Biochemist: A phenylalanine near the target's C-terminus lies between two helices of our 72-residue minibinder. The target is a DNA-binding helix-turn-helix protein from Bacillota.

Target sequence: MTISQAIGERILSLCKTRNITVNHLADMSGVWQSTLSEIVRGVSRNPRIKTLYQIATGFGMTLSEFLDFPEMNEVEFDDFN

Starting binder: MTIFEQTEELAQLFYRMFARQLRRRQGREEPADVDPDEVRREIRAIVRDVLENDLGILDLMRPIAQLVARLN

Folding the sequences together gives this model.
């Protein structure tokens, strides 16, 4: 699982828990719908930290809280060489 | 709280990820031969650099992975 896939799954999980759509999250975060769609689908190669911060803020979370999820521990560090 | 004010929390998160990965590679429950304060300072510098230069998540993860590989 890539880092992009892990982040995309995190976003979908939080949207489901909070009963909001991805498009609604884009409005709340101030992130373009196309940018958010690429991240959610796991096709954004290198999501910017500032974009992830905006998304986290849309959920009412710090960036650290947003990134602190179990699937991050399953991302293999060798994949970043 | 601004993204720059979150630098320490991010560094602590990524230090925990670094430590977990290092333990997996060393085959131990606790990392060995590592000065944790030096590593924390290096990770904090990586986080600050990424934030200051508007970079992506890979620009944070890649240097940390290289640090794990160097100490392995």
């Amino acid at each position: 699982m890539t880092i992009s896939q892990a982040i995309g799954e995190r976003i979908l999980s939080l949207c489901k828990t909070r009963n909001i759509t991805v498009n609604h999250l884009a409005d709340m975060s101030g992130v373009w719908q196309s940018t958010l769609s690429e991240i959610v689908r796991g096709v954004s190669r290198n999501p910017r930290i500032k974009t992830l911060y905006q998304i986290a803020t849309g959920f009412g979370m710090t960036l650290s809280e947003f990134l602190d999820f179990p699937e991050m521990n399953e991302v293999e560090f060798d994949d970043f060489n | 709280m601004t993204i720059f004010e979150q630098t320490e929390e991010l560094a602590q998160l990524f230090y925990r990820m670094f430590a977990r990965q290092l333990r997996r590679r060393q085959g131990r429950e606790e990392p060995a031969d590592v000065d944790p304060d030096e590593v924390r300072r290096e990770i904090r510098a990586i986080v600050r650099d990424v934030l200051e230069n508007d970079l992506g998540i890979l620009d944070l993860m890649r240097p940390i992975a290289q640090l794990v590989a160097r100490l392995n």

Structural biologist: That is target Phe77, met by binder helices 1 and 3, while helix 2 leans on target Ile49. All structures here are models, and the binding effects are computed from them rather than measured.

Biochemist: What comes of Leu58Val in helix 3, with Asn72Gln at the binder's end?

Structural biologist: Predicted affinity rises, making this the running best. Valine keeps leucine's contacts with target Asn46 and Phe80 but no longer reaches target Ile3. Binder position 72 has no lasting partner either way, so the contacts leave the gain unexplained.

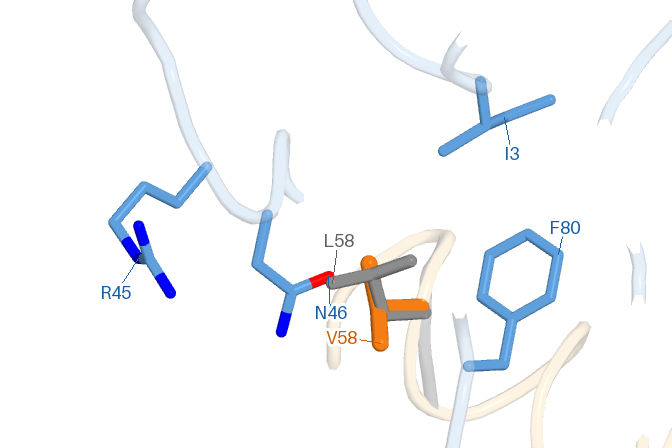
Leu58Val, old side chain gray and new orange, with target Ile3, Asn46 and Phe80 in blue. Each close-up shows one of several predicted models, with close polar atoms joined by dashes; the text goes by what most predictions agree on, which may be fewer bonds.

Biochemist: And Val50Met in helix 2, with Ile57Trp in helix 3?

Structural biologist: That variant ranks far lower. Position 50 still touches target Ile49. Tryptophan keeps the backbone hydrogen bonds but trades target Ile7 and Ile49 for Leu67 and Met72. Its bulk may displace binder Phe14 from target Leu67, though either substitution could be responsible.

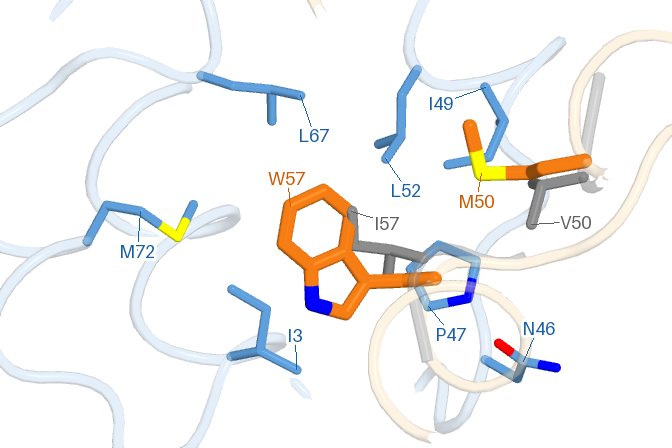
Ile57Trp and Val50Met with target Ile49, Leu67 and Met72.

Biochemist: What about Arg25His in helix 1 and Met61Tyr in helix 3?

Structural biologist: The modelled interaction gets weaker. Tyrosine adds a hydrogen bond to target Val75's backbone, but histidine gives up arginine's salt bridge to target Asp78, a loss that may outweigh it.

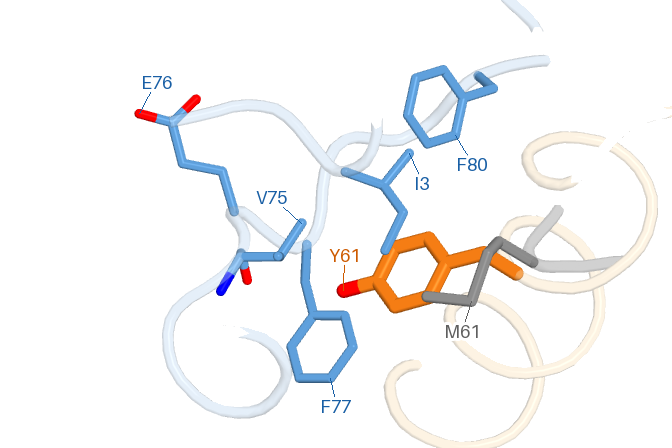
Met61Tyr with target Val75, Phe77 and Phe80.

Biochemist: How does Val58Ile fare?

Structural biologist: It ranks about the same, so valine stays. Both side chains rest against target Asn46 and Phe80, and the extra carbon finds no new partner.

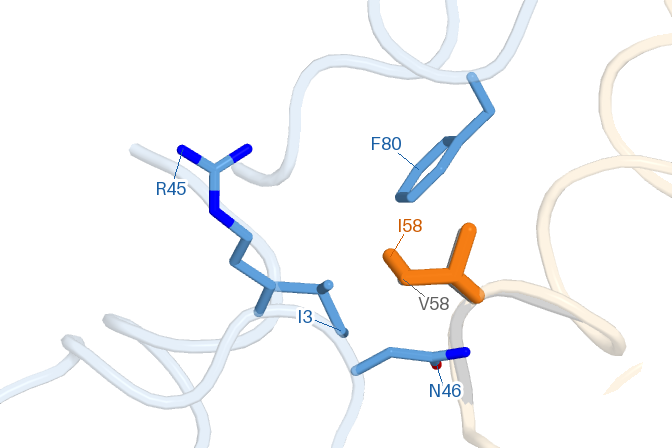
Val58Ile beside target Asn46 and Phe80.

Biochemist: And Gln6Tyr, in helix 1?

Structural biologist: Predicted affinity falls. Glutamine lies against target Tyr53 and Thr62 and hydrogen-bonds to the backbone of Leu63. Tyrosine retains only the Tyr53 contact, suggesting that the slim amide fits where a ring cannot.

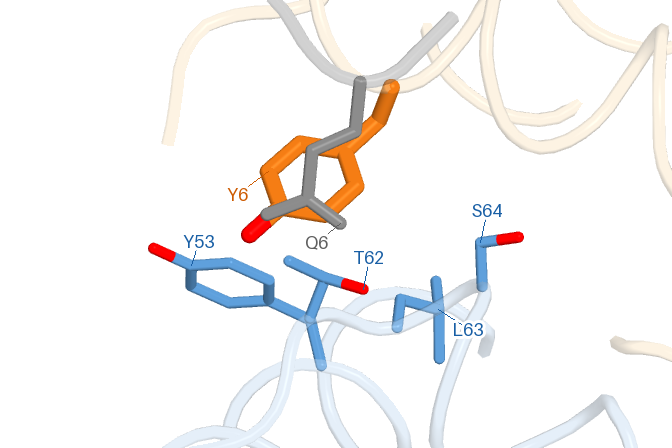
Gln6Tyr with target Tyr53, Thr62 and Leu63.

Biochemist: Further along that helix, what does Leu13Gln do?

Structural biologist: It is inferior by the score. Glutamine keeps leucine's contacts with target Ser64, Leu67 and Asp68 and adds hydrogen bonds to the first two. Perhaps these fail to repay the cost of stripping water from the amide.

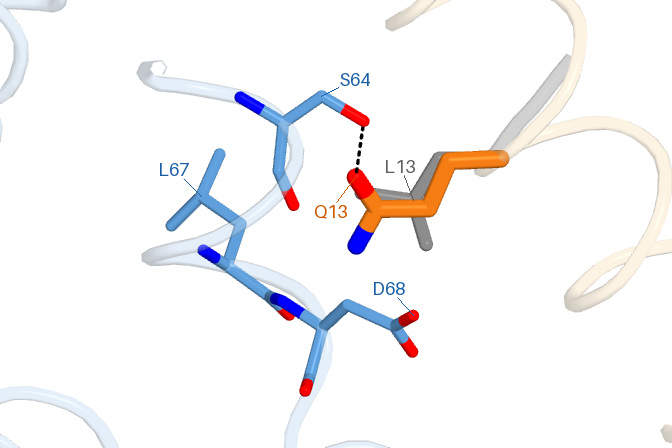
Leu13Gln with target Ser64, Leu67 and Asp68.

Biochemist: And Glu9Gln, one turn earlier?

Structural biologist: Predicted affinity is essentially unchanged, and glutamate stays. It rests on target Ser64, whereas glutamine only grazes Thr62 and Ser64. The negative charge seems dispensable.

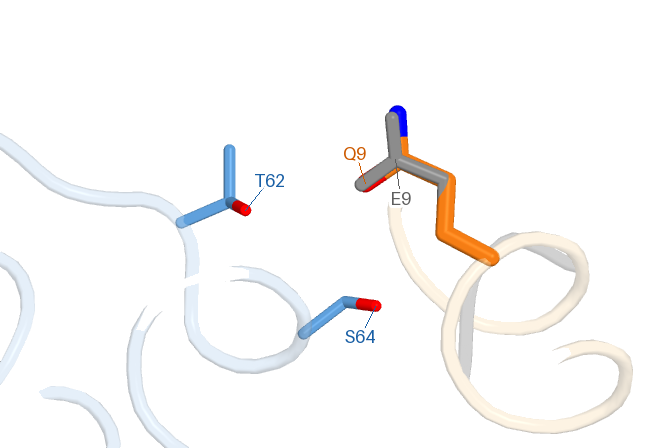
Glu9Gln near target Thr62 and Ser64.

Biochemist: What about Gln21Phe in helix 1, with Gly56Asn in the loop before helix 3?

Structural biologist: The pair ranks lower. Phenylalanine extends the contact with target Phe77 to Asn73 and Val75, and asparagine bonds to target Asn46's backbone. However, binder Ile3 and Leu51 leave target Ile49. Replacing the flexible glycine may distort the loop, but its effect is not isolated.

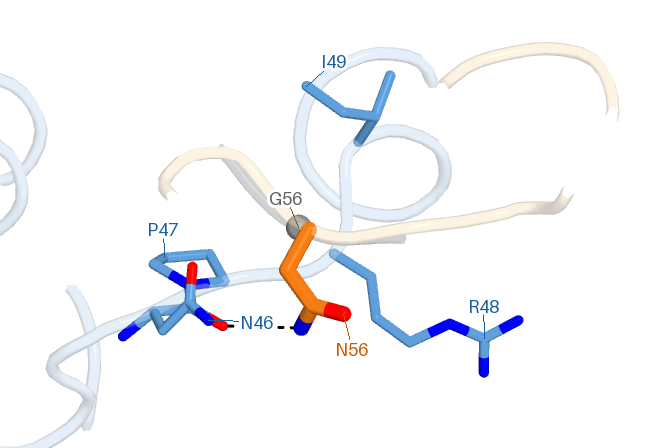
Gly56Asn beside target Asn46, Pro47 and Arg48.

Biochemist: How about Met1Leu at the N-terminus, with Ile57Tyr?

Structural biologist: Predicted affinity is lower. Position 1 keeps its backbone bond to target Tyr53. The new tyrosine loses packing against target Ile7 and Pro47 while reaching Leu52, Leu67, Met72 and Phe80. That makes the ring the likelier cause, perhaps through a poorer fit.

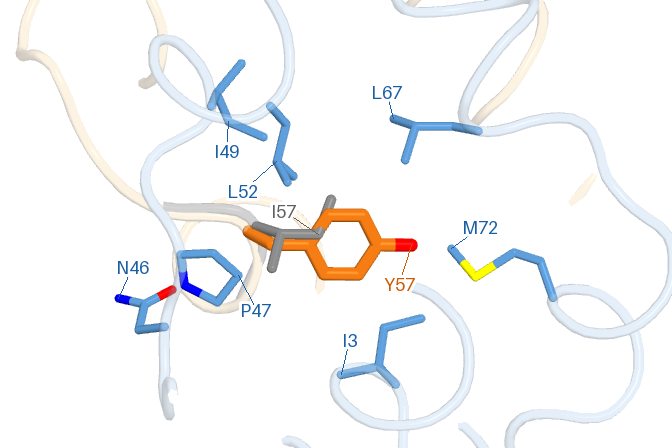
Ile57Tyr with target Pro47, Leu52, Leu67 and Met72.

Biochemist: And Ile3Tyr in helix 1, together with Ile57Trp?

Structural biologist: The modelled interaction weakens. Tyrosine keeps target Ile49 and Tyr53 and adds a bond to Lys50's backbone. Tryptophan again loses target Ile7 and reaches Leu67, which binder Phe14 leaves. The recurring pattern argues against aromatics at 57, although none appears alone.

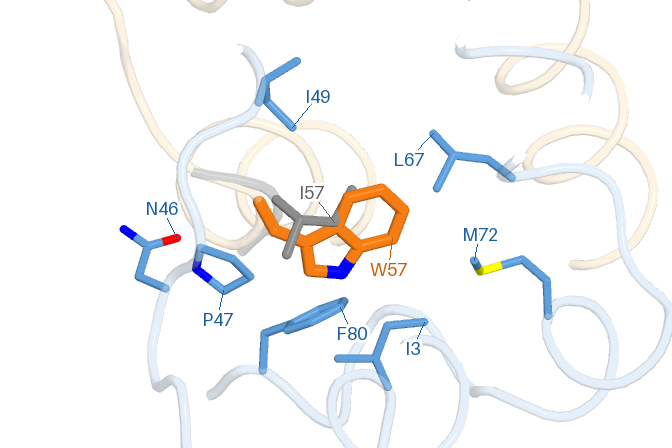
Ile57Trp with target Ile49, Leu67, Met72 and Phe80.

Biochemist: What happens with Ile3Met and Arg23Ala, both in helix 1?

Structural biologist: This variant ranks higher and becomes the running best. Flexible methionine adds target Lys50 to isoleucine's contacts with Ile49 and Tyr53. Position 23 makes no consistent contact, but alanine generally favors helices, so either substitution could contribute.

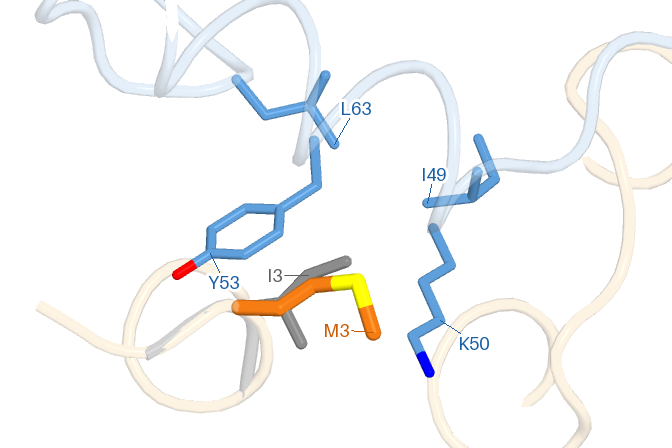
Ile3Met with target Ile49, Lys50 and Tyr53.

Biochemist: And Val50Leu, with Leu60Val in helix 3?

Structural biologist: The ranking hardly moves, and neither is kept. Position 50 lets go of target Ile49 as position 60 settles against it, so one hydrophobic contact may compensate for the other.

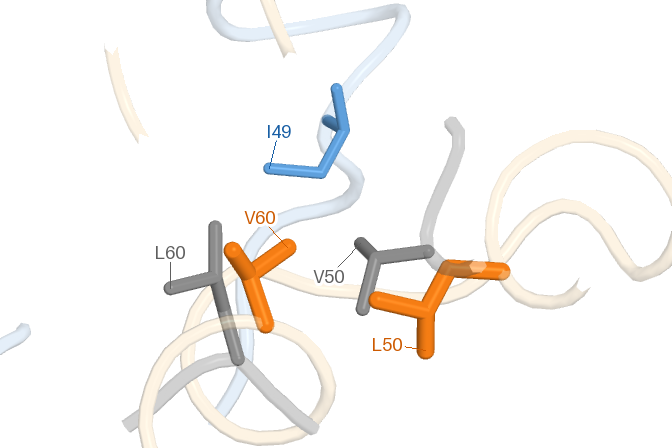
Leu60Val and Val50Leu around target Ile49.

Biochemist: What does Leu13Arg do?

Structural biologist: The modelled interaction gets stronger, and arginine joins the running best. Where leucine only packed, arginine hydrogen-bonds to target Ser64's side chain and the backbones of Ser64 and Leu67, while still touching Asp68. Since glutamine also forms bonds here yet ranks lower, positive charge near that aspartate may be the difference.

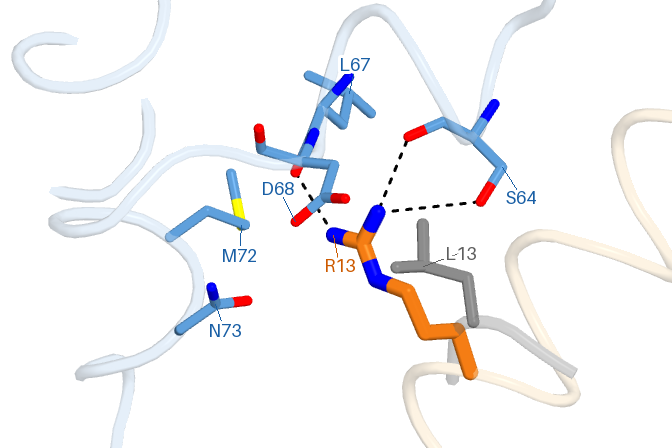
Leu13Arg with target Ser64, Leu67 and Asp68.

Biochemist: What if Met3Ile and Val58Leu restore two starting residues?

Structural biologist: Predicted affinity holds about level, so the running best stands. Either residue at binder position 3 now touches target Lys50 and Tyr53, and either at 58 touches target Asn46 and Phe80.

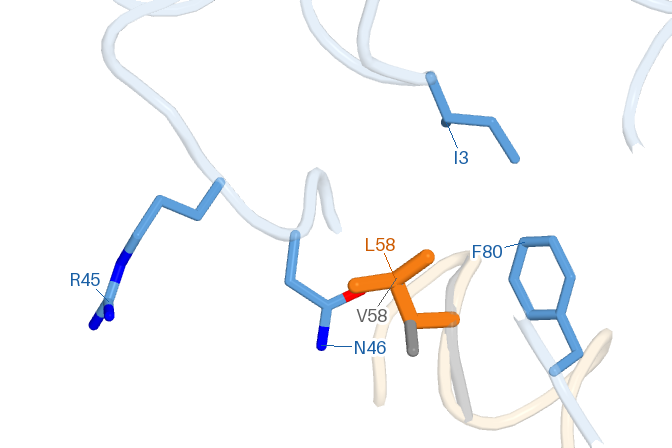
Val58Leu with target Ile3, Asn46 and Phe80.

Biochemist: And Val58Leu alone?

Structural biologist: It is comparable by the score and is not carried forward. The contacts are unchanged, which cautions against crediting valine alone for the earlier gain.

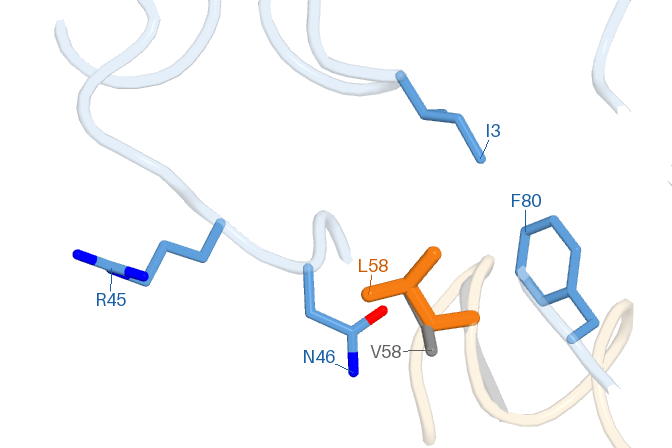
Val58Leu beside target Arg45, Asn46 and Phe80.

Biochemist: How does Gln6Leu fare?

Structural biologist: It ranks lower. Like tyrosine, leucine keeps target Tyr53 but loses Thr62 and the bond to Leu63's backbone, and binder Met3 loses its contacts too. Both replacements suggest that glutamine's amide anchors this end of helix 1.

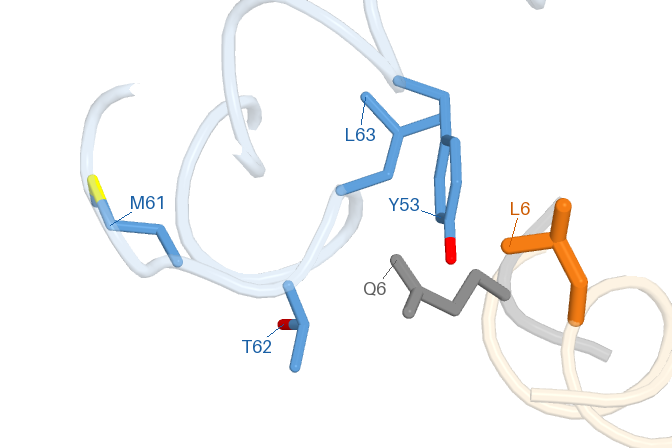
Gln6Leu with target Tyr53, Thr62 and Leu63.

Biochemist: What about Arg13Lys?

Structural biologist: Predicted affinity is about the same, and arginine stays. Lysine touches target Ser64 without arginine's hydrogen bonds, while binder Glu9 and Leu10 gain bonds to that serine. Charge may matter more than the exact bonding pattern.

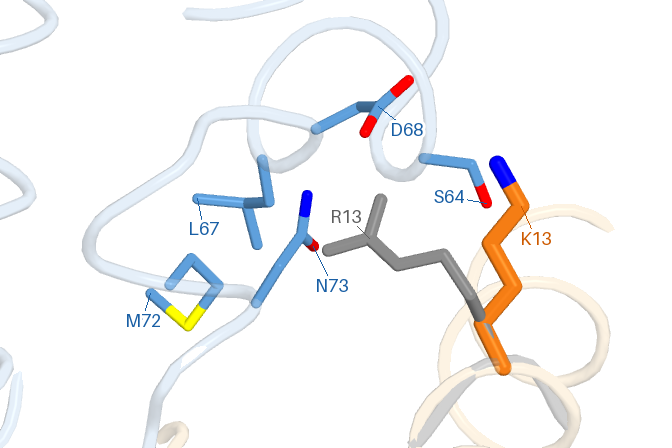
Arg13Lys near target Ser64, Leu67 and Asp68.

Biochemist: And Arg13Lys with Leu10Thr, in the same helix?

Structural biologist: The pair roughly ties with the running best, which stands. Threonine exchanges leucine's contact with target Leu67 for a bond to Ser64's backbone. Lysine bonds to target Ser64 and forms a salt bridge with Asp68, so polar gains may offset lost packing.

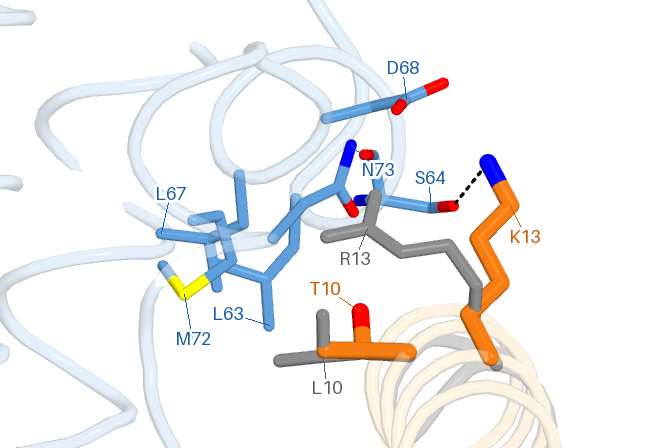
Arg13Lys and Leu10Thr with target Ser64, Leu67 and Asp68.

Biochemist: What comes of Glu9Met?

Structural biologist: Predicted affinity falls sharply. Methionine touches target Thr62 as well as Ser64, but binder Arg13 loses its bonds to that serine. Since glutamine is tolerated at 9, albeit before Arg13 is present, lost polarity seems a likelier cause than lost charge.

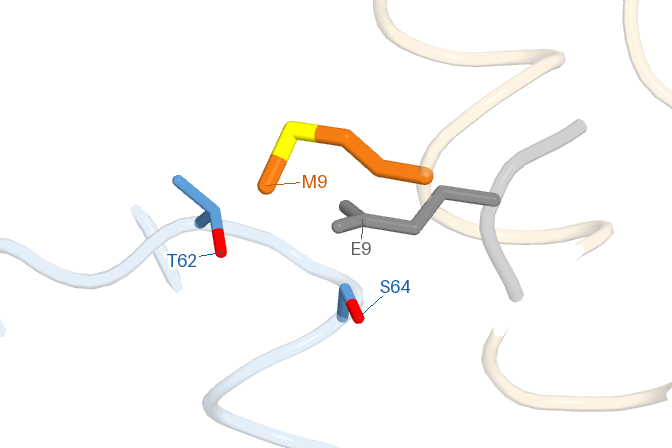
Glu9Met beside target Thr62 and Ser64.

Biochemist: Which design is best overall?

Structural biologist: The one carrying Ile3Met, Leu13Arg, Arg23Ala, Leu58Val and Asn72Gln. It ranks far higher than the start, and its interface is predicted with confidence.

Final sequence: MTMFEQTEELAQRFYRMFARQLARRQGREEPADVDPDEVRREIRAIVRDVLENDLGIVDLMRPIAQLVARLQ

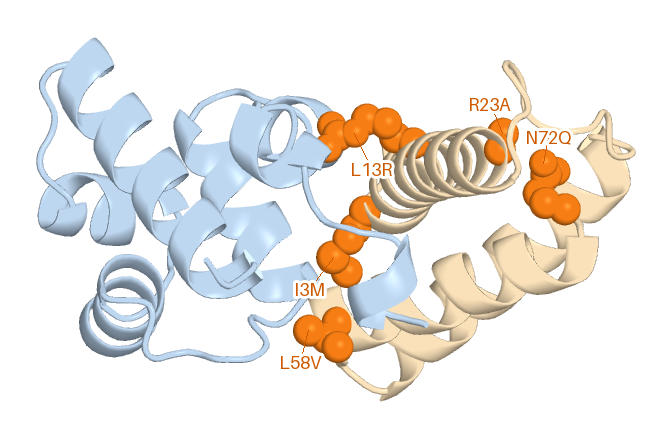
The final complex, target pale blue and binder pale orange, with side chains that differ from the start as orange spheres.

Biochemist: So what does this target want from a binder?

Structural biologist: Along binder helix 1, the predictions favor polar side chains facing target Thr62 through Asp68: glutamine at 6, glutamate or glutamine at 9, and arginine or lysine at 13. Binder Arg25 and Asp54 supply salt bridges to target Asp78 and Arg48.

Elsewhere they favor hydrophobic packing. Binder Ile57 sits against target Ile3, Ile49 and Leu52, with its backbone bonded to the target loop at Asn46 and Pro47. Binder Phe18, Met61, Ala65 and Val68 cover the patch around target Phe77 and Phe80. Valine, leucine or isoleucine serves at binder position 58, and methionine or isoleucine at 3.

The predictions disfavor tyrosine or leucine at 6, methionine at 9 and glutamine at 13. Aromatics at 57 also look unfavorable, though that evidence comes only from paired substitutions. Extra contacts alone are a poor guide, because several variants gain them while losing existing ones and rank lower.